Scientist: What catches my eye on this target is an exposed phenylalanine near the end of its last helix, a broad, greasy ring that a binder could cover. The protein is a response regulator of the LytR/AlgR family from Blautia, and the chain shown may be just one domain of it. The binder is a nanobody. Here are both starting sequences.

Target: MDITYVENIGRNVRYNLQSGRKIEAGRRNGTFEEVVAPLADEKEFVQTHKSFFVNLKYIKSIRENHVLLDNGTEIPVAKRRKTELQNKYMAYTFGDEII

Starting binder: QVQLVESGGGLVQPGGSLRLSCAASGFTLSDYHIGWFRQDPGKEREFVAALDYYFGAAAYADSVKGRFTISRDNAKNTLYLQMNNPKPEDTAVYYCARQDPDYPRFRERNLDYWGQGTQVTVSS

Computed backbone of the complex, before any changes:
């Protein structure tokens, strides 16, 4: 099961799979950041926006205010999160072997 | 027809400097991740440095950080590697290579075009 991005929609969390399938996790327990924290410890994910958590593996390109995923989805990037996105993207893209 | 041509290699003394060039044709350098690898005889190619196309940010192998600087001149469509304070272990054939857009990781196996290489020899 390969997650492309996770979205916070009100009190619900949606996991978007590479296959196009969407998994609704129902009402979240805690903040969005707390719910996605297990994925955040993995080197291939980054939070781009208060409501979006993105798998770096599926980023096709980075634009001024969003990332474009391989499947054409545009995910917003908050201004205050651009530095973290850059750091994680550079480490993922150019860094040493990552599992 | 995409082409990458390295130049500027040669013999350099330890502690000196040398600048490598990679002239690109058939594509715009700033539209792709682009970078340098090097290879000792009998070994696999090793990542040296790269520029990301979006941020214009550089990534370096730990072994060259603080000594090598990657840059580009968009008007000349040319990538550079400035090699300061080279060491004998920097002796290698240096290649420039371009991202295959279908693969997100900048790895030897994921690059679609390579130059022919330029030899750098750091004397003892």
């Amino acid at each position: 099961m390969d997650i492309t991005y996770v979205e916070n929609i009100g009190r619900n969390v949606r996991y978007n799979l590479q296959s196009g399938r969407k998994i609704e996790a129902g009402r979240r327990n805690g903040t969005f950041e707390e719910v996605v924290a297990p994925l955040a410890d993995e080197k291939e994910f980054v939070q781009t926006h208060k409501s979006f958590f993105v798998n770096l593996k599926y980023i096709k390109s980075i634009r001024e205010n969003h990332v474009l995923l391989d499947n054409g989805t545009e995910i917003p990037v908050a201004k205050r999160r651009k530095t973290e996105l850059q750091n994680k993207y550079m480490a993922y893209t150019f860094g040493d072997e990552i599992i | 027809q995409v082409q990458l041509v390295e130049s500027g290699g040669g013999l350099v003394q330890p502690g000196g400097s040398l600048r490598l060039s990679c002239a690109a044709s058939g594509f715009t350098l700033s539209d792709y991740h682009i970078g340098w690898f090097r290879q000792d005889p009998g070994k696999e190619r090793e990542f040296v440095a790269a520029l990301d196309y979006y941020f214009g940010a550089a990534a370096y192998a730990d072994s060259v950080k603080g000594r090598f600087t990657i840059s580009r001149d968009n008007a000349k469509n040319t990538l550079y590697l400035q090699m300061n304070n080279p060491k004998p272990e920097d002796t290698a054939v240096y290649y420039c290579a371009r991202q295959d857009p279908d693969y997100p990781r900048f790895r030897e196996r994921n690059l679609d075009y390579w130059g022919q290489g330029t030899q750098v020899t750091v004397s003892s």

Colleague: That ring is the target's Phe94. Around it lie Tyr89, Met90 and Tyr92 on the same helix, a strand running from Lys60 to Ile62, and loops holding Lys57 and Asp70. The binder reaches them with all three of its variable loops, numbered here straight along the chain. Both the structures and the binding outcomes are computer estimates drawn from predicted interfaces; nothing has been measured in the lab.

Scientist: Start in the second loop, with tyrosine 54 to alanine. What is at stake?

Colleague: The binder's Tyr54 packs on the target's Ile62 and Arg63, and its side chain hydrogen-bonds to the backbone of Arg63 and Glu64. The replacement is predicted to be harmless, neither gain nor loss, so the starting design remains the current lead. Ala54 still packs on Ile62, while the binder's Tyr53 picks up a hydrogen bond to the backbone of Lys60. That new bond may offset what is lost.

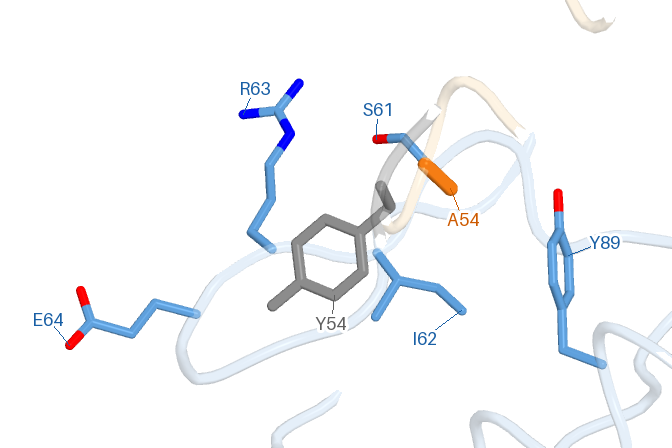
The binder's tyrosine 54 to alanine, old side chain gray and new one orange, with the target's Ile62, Arg63 and Glu64 among the residues in blue. In every panel, a dashed line is a polar contact in that particular model; the description keeps to bonds found in a majority of the models.

Scientist: Next, the first loop: histidine 33 to asparagine.

Colleague: His33 hydrogen-bonds to the target's Tyr89 and packs on both Tyr89 and Phe94. Against the starting design, this variant is predicted to be helpful, by a clear margin, and becomes the current lead. Asn33 keeps the hydrogen bond and the packing on Phe94. The binder's Asp52 now also bonds to Tyr89 and packs on it. Perhaps the smaller side chain leaves room for Asp52 to join in.

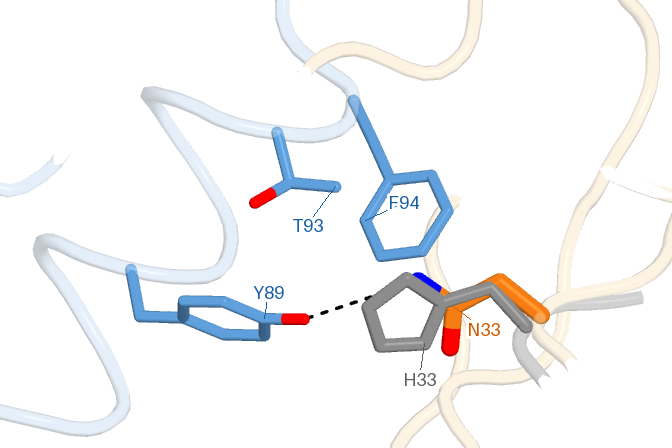
The binder's histidine 33 to asparagine, near the target's Tyr89, Thr93 and Phe94.

Scientist: With Asn33 in place, consider the third loop: proline 104 to lysine.

Colleague: Pro104 makes only glancing contact with the target's Lys57, Tyr92 and Thr93. Putting lysine there is predicted to be very helpful, a large step up, and it is carried forward. Lys104 forms a salt bridge with the target's Asp70, hydrogen-bonds to the backbone of Ile59 and packs on Lys57. Tyr53 also gains a bond to the backbone of Ile62. The likeliest reason is charge: a positive side chain meets a negative one.

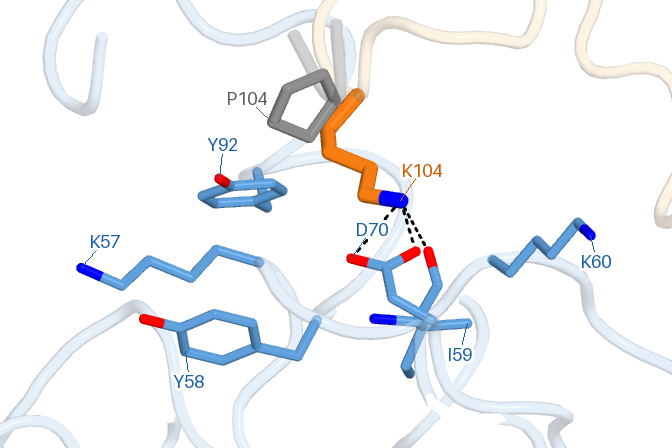
The binder's proline 104 to lysine, with the target's Lys57, Ile59 and Asp70 among the residues drawn.

Scientist: Two positions earlier, aspartate 102 to glutamate?

Colleague: Asp102 has no lasting contact with the target. The replacement is predicted to be harmless, and the current lead stays as it was. Glu102 finds no lasting contact either. It carries the same charge on a slightly longer side chain, so a flat result is unsurprising.

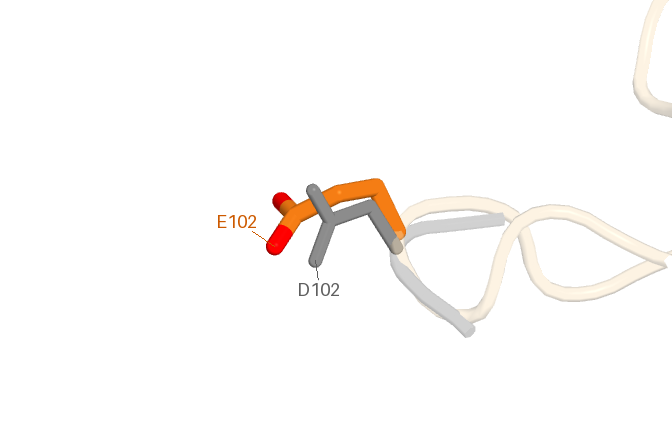
The binder's aspartate 102 to glutamate, with no target residue close enough to be drawn.

Scientist: Back to the second loop, then: tyrosine 53 to glutamate.

Colleague: In the current lead, the side chain of Tyr53 hydrogen-bonds to the backbone of the target's Ile62. This variant is predicted to be helpful, again clearly, and takes over as the lead. Yet Glu53 itself holds no steady contact. Its neighbor Tyr54 shifts instead: it leaves Arg63, bonds to the backbone of Lys60, and packs on Ser61 and Tyr89. Asp52 loses its hydrogen bond to Tyr89. These mixed changes don't explain the gain, so I'd leave the cause open.

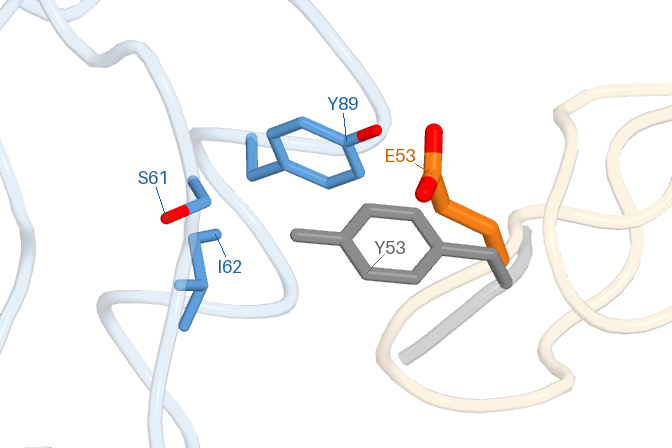
The binder's tyrosine 53 to glutamate, near the target's Ser61, Ile62 and Tyr89.

Scientist: And its other neighbor, aspartate 52 to methionine?

Colleague: Asp52 packs on the target's Tyr89, Met90 and Phe94. Methionine is predicted to be harmful here, so the lead is unchanged. Met52 touches Ile62, Gln86, Tyr89 and Met90, but no longer Phe94. Elsewhere, Asp31 gains a salt bridge with Arg63 and Glu53 gains contacts with Ser61 and Ile62, while Tyr54 loses its hold on Lys60, Ser61 and Ile62. The bulkier side chain may be crowding Tyr54 out, a cost the new contacts don't seem to repay.

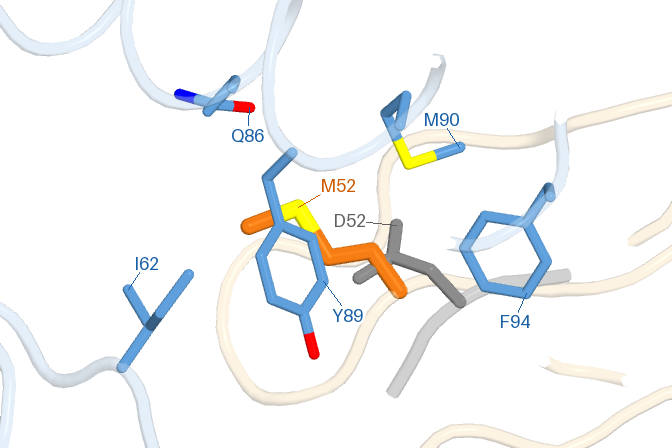
The binder's aspartate 52 to methionine, with the target's Ile62, Gln86, Tyr89, Met90 and Phe94.

Scientist: Now phenylalanine 55 to isoleucine, which trades one nonpolar side chain for another.

Colleague: Phe55 packs on the target's Ile62, Gln86 and Tyr89. The trade is predicted to be severely harmful, and the current lead is kept. Ile55 still reaches Ile62 and Gln86 but not Tyr89. Around it, Asn33 loses its hydrogen bond to Tyr89 and Tyr54 loses its bond to the backbone of Lys60, though Asp52 regains one to Tyr89. My inference is that the smaller side chain, with no aromatic ring, fills this spot poorly.

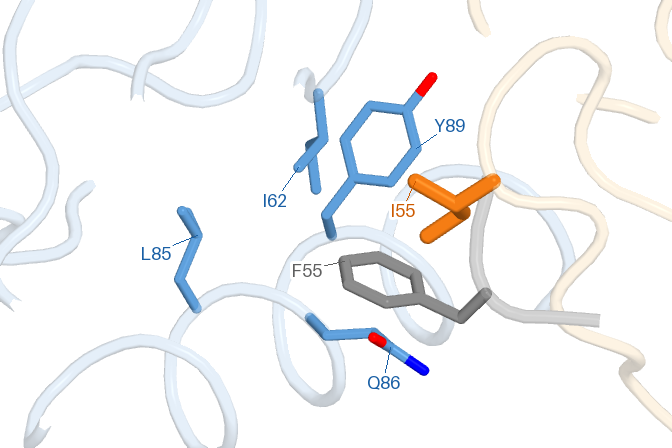
The binder's phenylalanine 55 to isoleucine, with the target's Ile62, Leu85, Gln86 and Tyr89.

Scientist: What about tyrosine 54 to phenylalanine, which removes only a hydroxyl?

Colleague: In the current lead, Tyr54 packs on the target's Ser61, Ile62 and Tyr89, and its side chain hydrogen-bonds to the backbone of Lys60. Losing the hydroxyl is predicted to be harmless, and the lead stands. Phe54 keeps all the packing and gives up only the hydrogen bond, which suggests that the bond adds little.

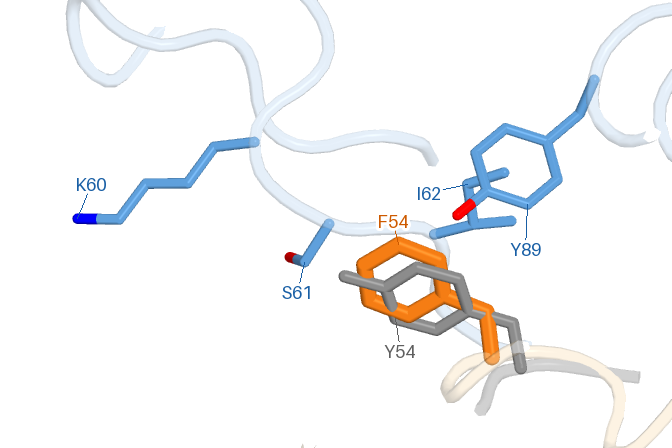
The binder's tyrosine 54 to phenylalanine, near the target's Lys60, Ser61, Ile62 and Tyr89.

Scientist: Return to the third loop, with lysine 104 to glutamine.

Colleague: Lys104 has its salt bridge with the target's Asp70, its bond to the backbone of Ile59 and its packing on Lys57. Glutamine is predicted to be harmful, so lysine stays. Gln104 retains only the packing on Lys57. It is polar but uncharged, and so cannot form a salt bridge with Asp70, which probably accounts for much of the loss.

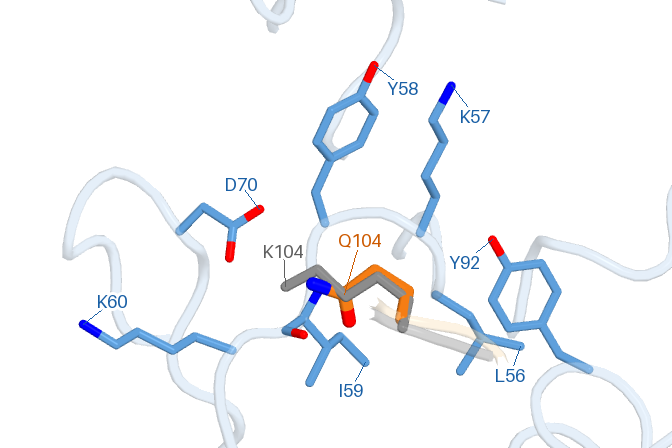
The binder's lysine 104 to glutamine, with the target's Lys57, Ile59 and Asp70 among the residues drawn.

Scientist: Then phenylalanine 55 to tyrosine, which keeps the ring.

Colleague: The starting point is the same: Phe55 against the target's Ile62, Gln86 and Tyr89. Even so, this variant is predicted to be severely harmful and is not adopted. Tyr55 touches the same three residues, so the contact list doesn't explain the drop. One possibility is that the added hydroxyl sits badly in a largely nonpolar spot.

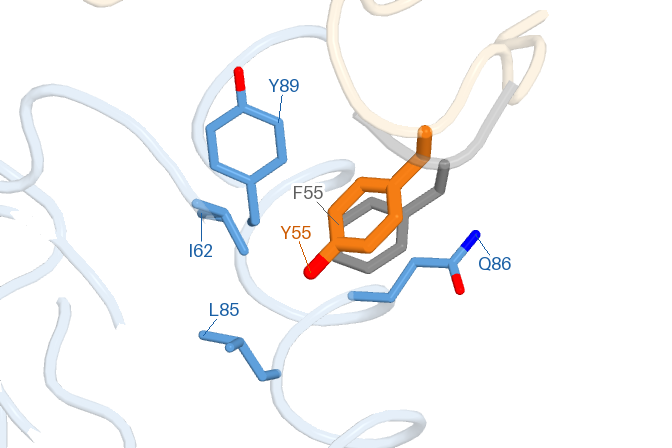
The binder's phenylalanine 55 to tyrosine, with the target's Ile62, Leu85, Gln86 and Tyr89.

Scientist: The binder's Phe106 sits close to the residue we began with. Take phenylalanine 106 to aspartate.

Colleague: Phe106 packs on the target's Phe94, and its backbone hydrogen-bonds with the backbone of Thr93. Aspartate is predicted to be severely harmful, and the current lead holds. The model no longer places the binder with any confidence, so there are no new contacts to read. Exchanging a large nonpolar ring for a small charged group beside Phe94 is a plausible cause.

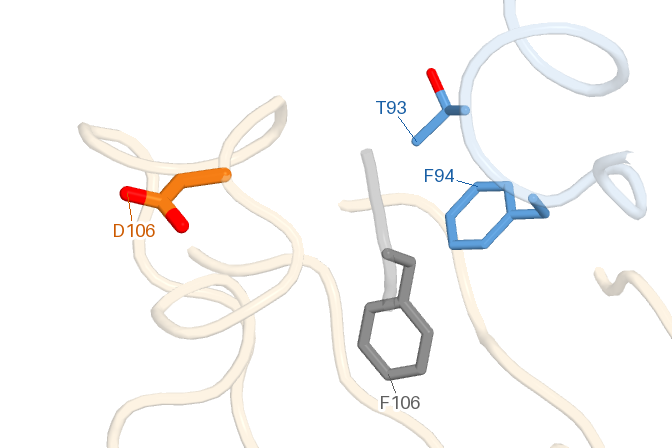
The binder's phenylalanine 106 to aspartate, laid onto the earlier design's pose, with the target's Thr93 and Phe94.

Scientist: And lysine 104 to glycine, which strips the side chain away?

Colleague: That puts the same three interactions at risk: Asp70, the backbone of Ile59, and Lys57. The replacement is predicted to be harmful, and the lead keeps its lysine. Gly104 merely grazes the target's Tyr92 and Thr93. With no side chain, it has nothing to offer Asp70, which fits the result for glutamine.

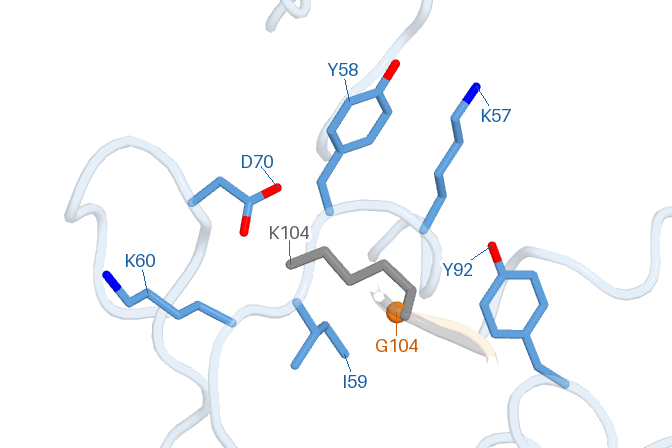
The binder's lysine 104 to glycine, with the target's Lys57, Ile59, Asp70 and Tyr92 among the residues drawn.

Scientist: Further along that loop, arginine 107 to leucine.

Colleague: The side chain of Arg107 hydrogen-bonds to the backbone of the target's Thr93 and Gly95. Replacing it is predicted to be harmless, and the lead is not displaced. Leu107 makes no steady contact at all, so those hydrogen bonds appear to contribute little overall.

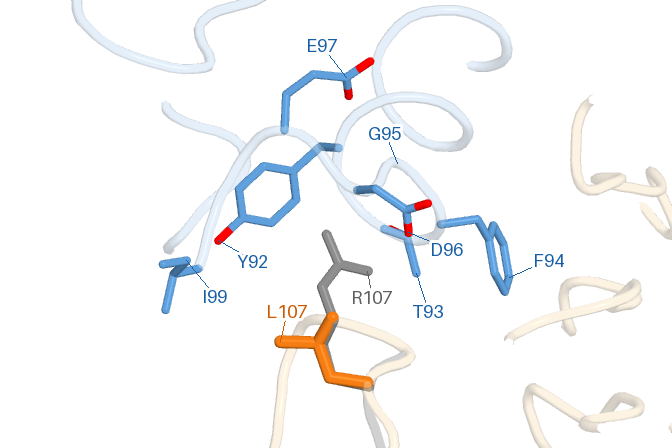
The binder's arginine 107 to leucine, with the target's Thr93, Phe94 and Gly95 among the residues drawn.

Scientist: Position 33 again, this time asparagine 33 to lysine.

Colleague: Asn33 hydrogen-bonds to the target's Tyr89 and packs on Phe94. Lysine is predicted to be severely harmful, so asparagine remains. Lys33 keeps the bond and even packs on Tyr89, Thr93 and Phe94. Meanwhile, Tyr54 swings to Arg63 and loses Lys60, Ser61 and Ile62. A long, charged side chain is probably a poor fit among these aromatic rings, whatever contacts it gains.

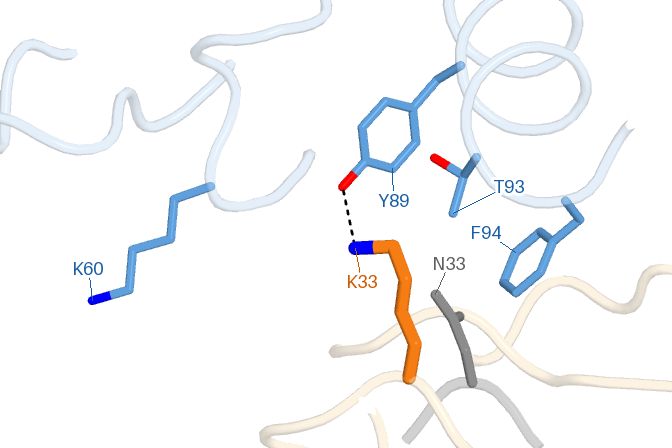
The binder's asparagine 33 to lysine, near the target's Lys60, Tyr89, Thr93 and Phe94.

Scientist: Arginine 105 to phenylalanine?

Colleague: Arg105 packs on the target's Tyr92, and its side chain hydrogen-bonds to that residue's backbone. The variant is predicted to be harmful, and the lead is retained. Phe105 still packs on Tyr92 but cannot make the side-chain hydrogen bond, a likely part of the cost.

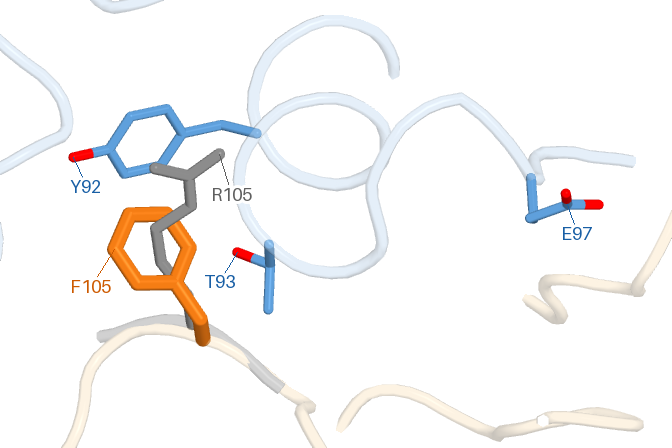
The binder's arginine 105 to phenylalanine, with the target's Tyr92, Thr93 and Glu97.

Scientist: Leucine 51 to glycine looks remote from the target.

Colleague: It nearly is: Leu51 only brushes the target's Phe94. Nonetheless, glycine is predicted to be severely harmful, and the lead is unchanged. Gly51 brushes Phe94 in the same way, so direct contacts don't explain the drop. Glycine is small and flexible, and may leave the second loop less well supported.

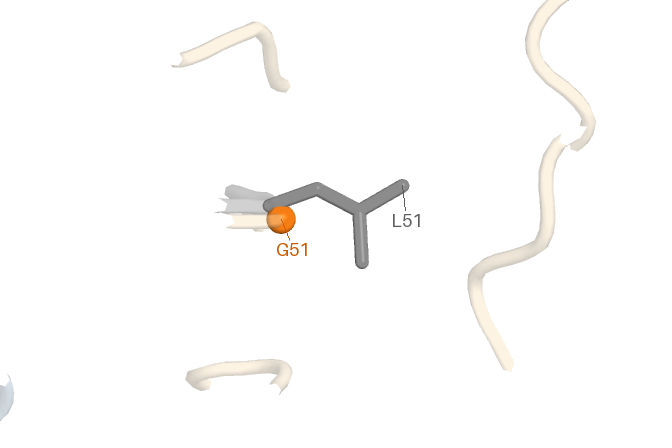
The binder's leucine 51 to glycine, with no target residue close enough to be drawn.

Scientist: And phenylalanine 106 to serine, which is small but uncharged?

Colleague: Phe106 again brings its packing on the target's Phe94 and its backbone pairing with Thr93. Serine is predicted to be severely harmful, and the lead stands. As with aspartate, the model finds no trustworthy placement. Since serine has no charge, the shared problem is more likely the missing nonpolar bulk.

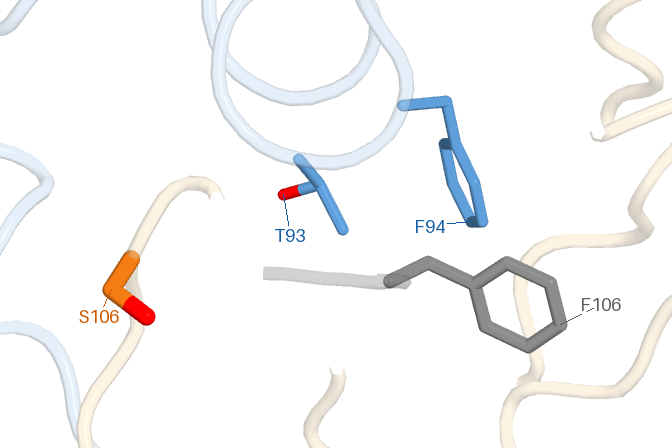
The binder's phenylalanine 106 to serine, laid onto the earlier design's pose, with the target's Thr93 and Phe94.

Scientist: So where does the sequence end up?

Colleague: The best design carries three replacements, Asn33, Glu53 and Lys104, and is predicted to be far better than the starting one, with a confidently modelled interface.

Final binder: QVQLVESGGGLVQPGGSLRLSCAASGFTLSDYNIGWFRQDPGKEREFVAALDEYFGAAAYADSVKGRFTISRDNAKNTLYLQMNNPKPEDTAVYYCARQDPDYKRFRERNLDYWGQGTQVTVSS

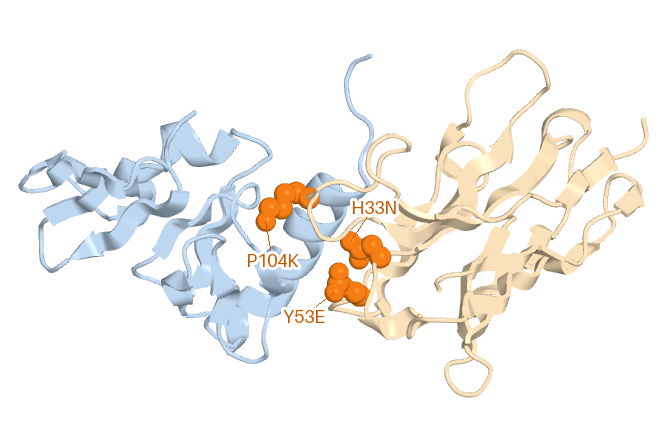
The whole final complex, target pale blue and binder pale orange, with the side chains that differ from the start as orange spheres.

Scientist: What does this target want from a binder?

Colleague: The predictions favor nonpolar aromatic rings at two binder positions: Phe55 against the target's Ile62, Gln86 and Tyr89, and Phe106 against Phe94. Neither tolerates the replacements tried, and at 55 even an added hydroxyl is costly. Position 104 calls for a positive side chain that can reach Asp70; proline, glutamine and glycine all do worse. Position 105 favors arginine over phenylalanine, beside Tyr92.

Scientist: And the tighter spots?

Colleague: At 33, a compact polar asparagine beats both histidine and lysine, so avoid a long charged side chain there. At 52, aspartate is preferred to methionine. Leu51 is worth keeping, though it hardly meets the target. Glu53 is favored over tyrosine for reasons the contacts leave open. Positions 54, 102 and 107 accept the replacements tried, so they offer some freedom. The broader lesson is that more contacts don't guarantee a better prediction: what counts is a ring where the surface is greasy, a positive charge near Asp70, and no crowding around Tyr89 and Phe94.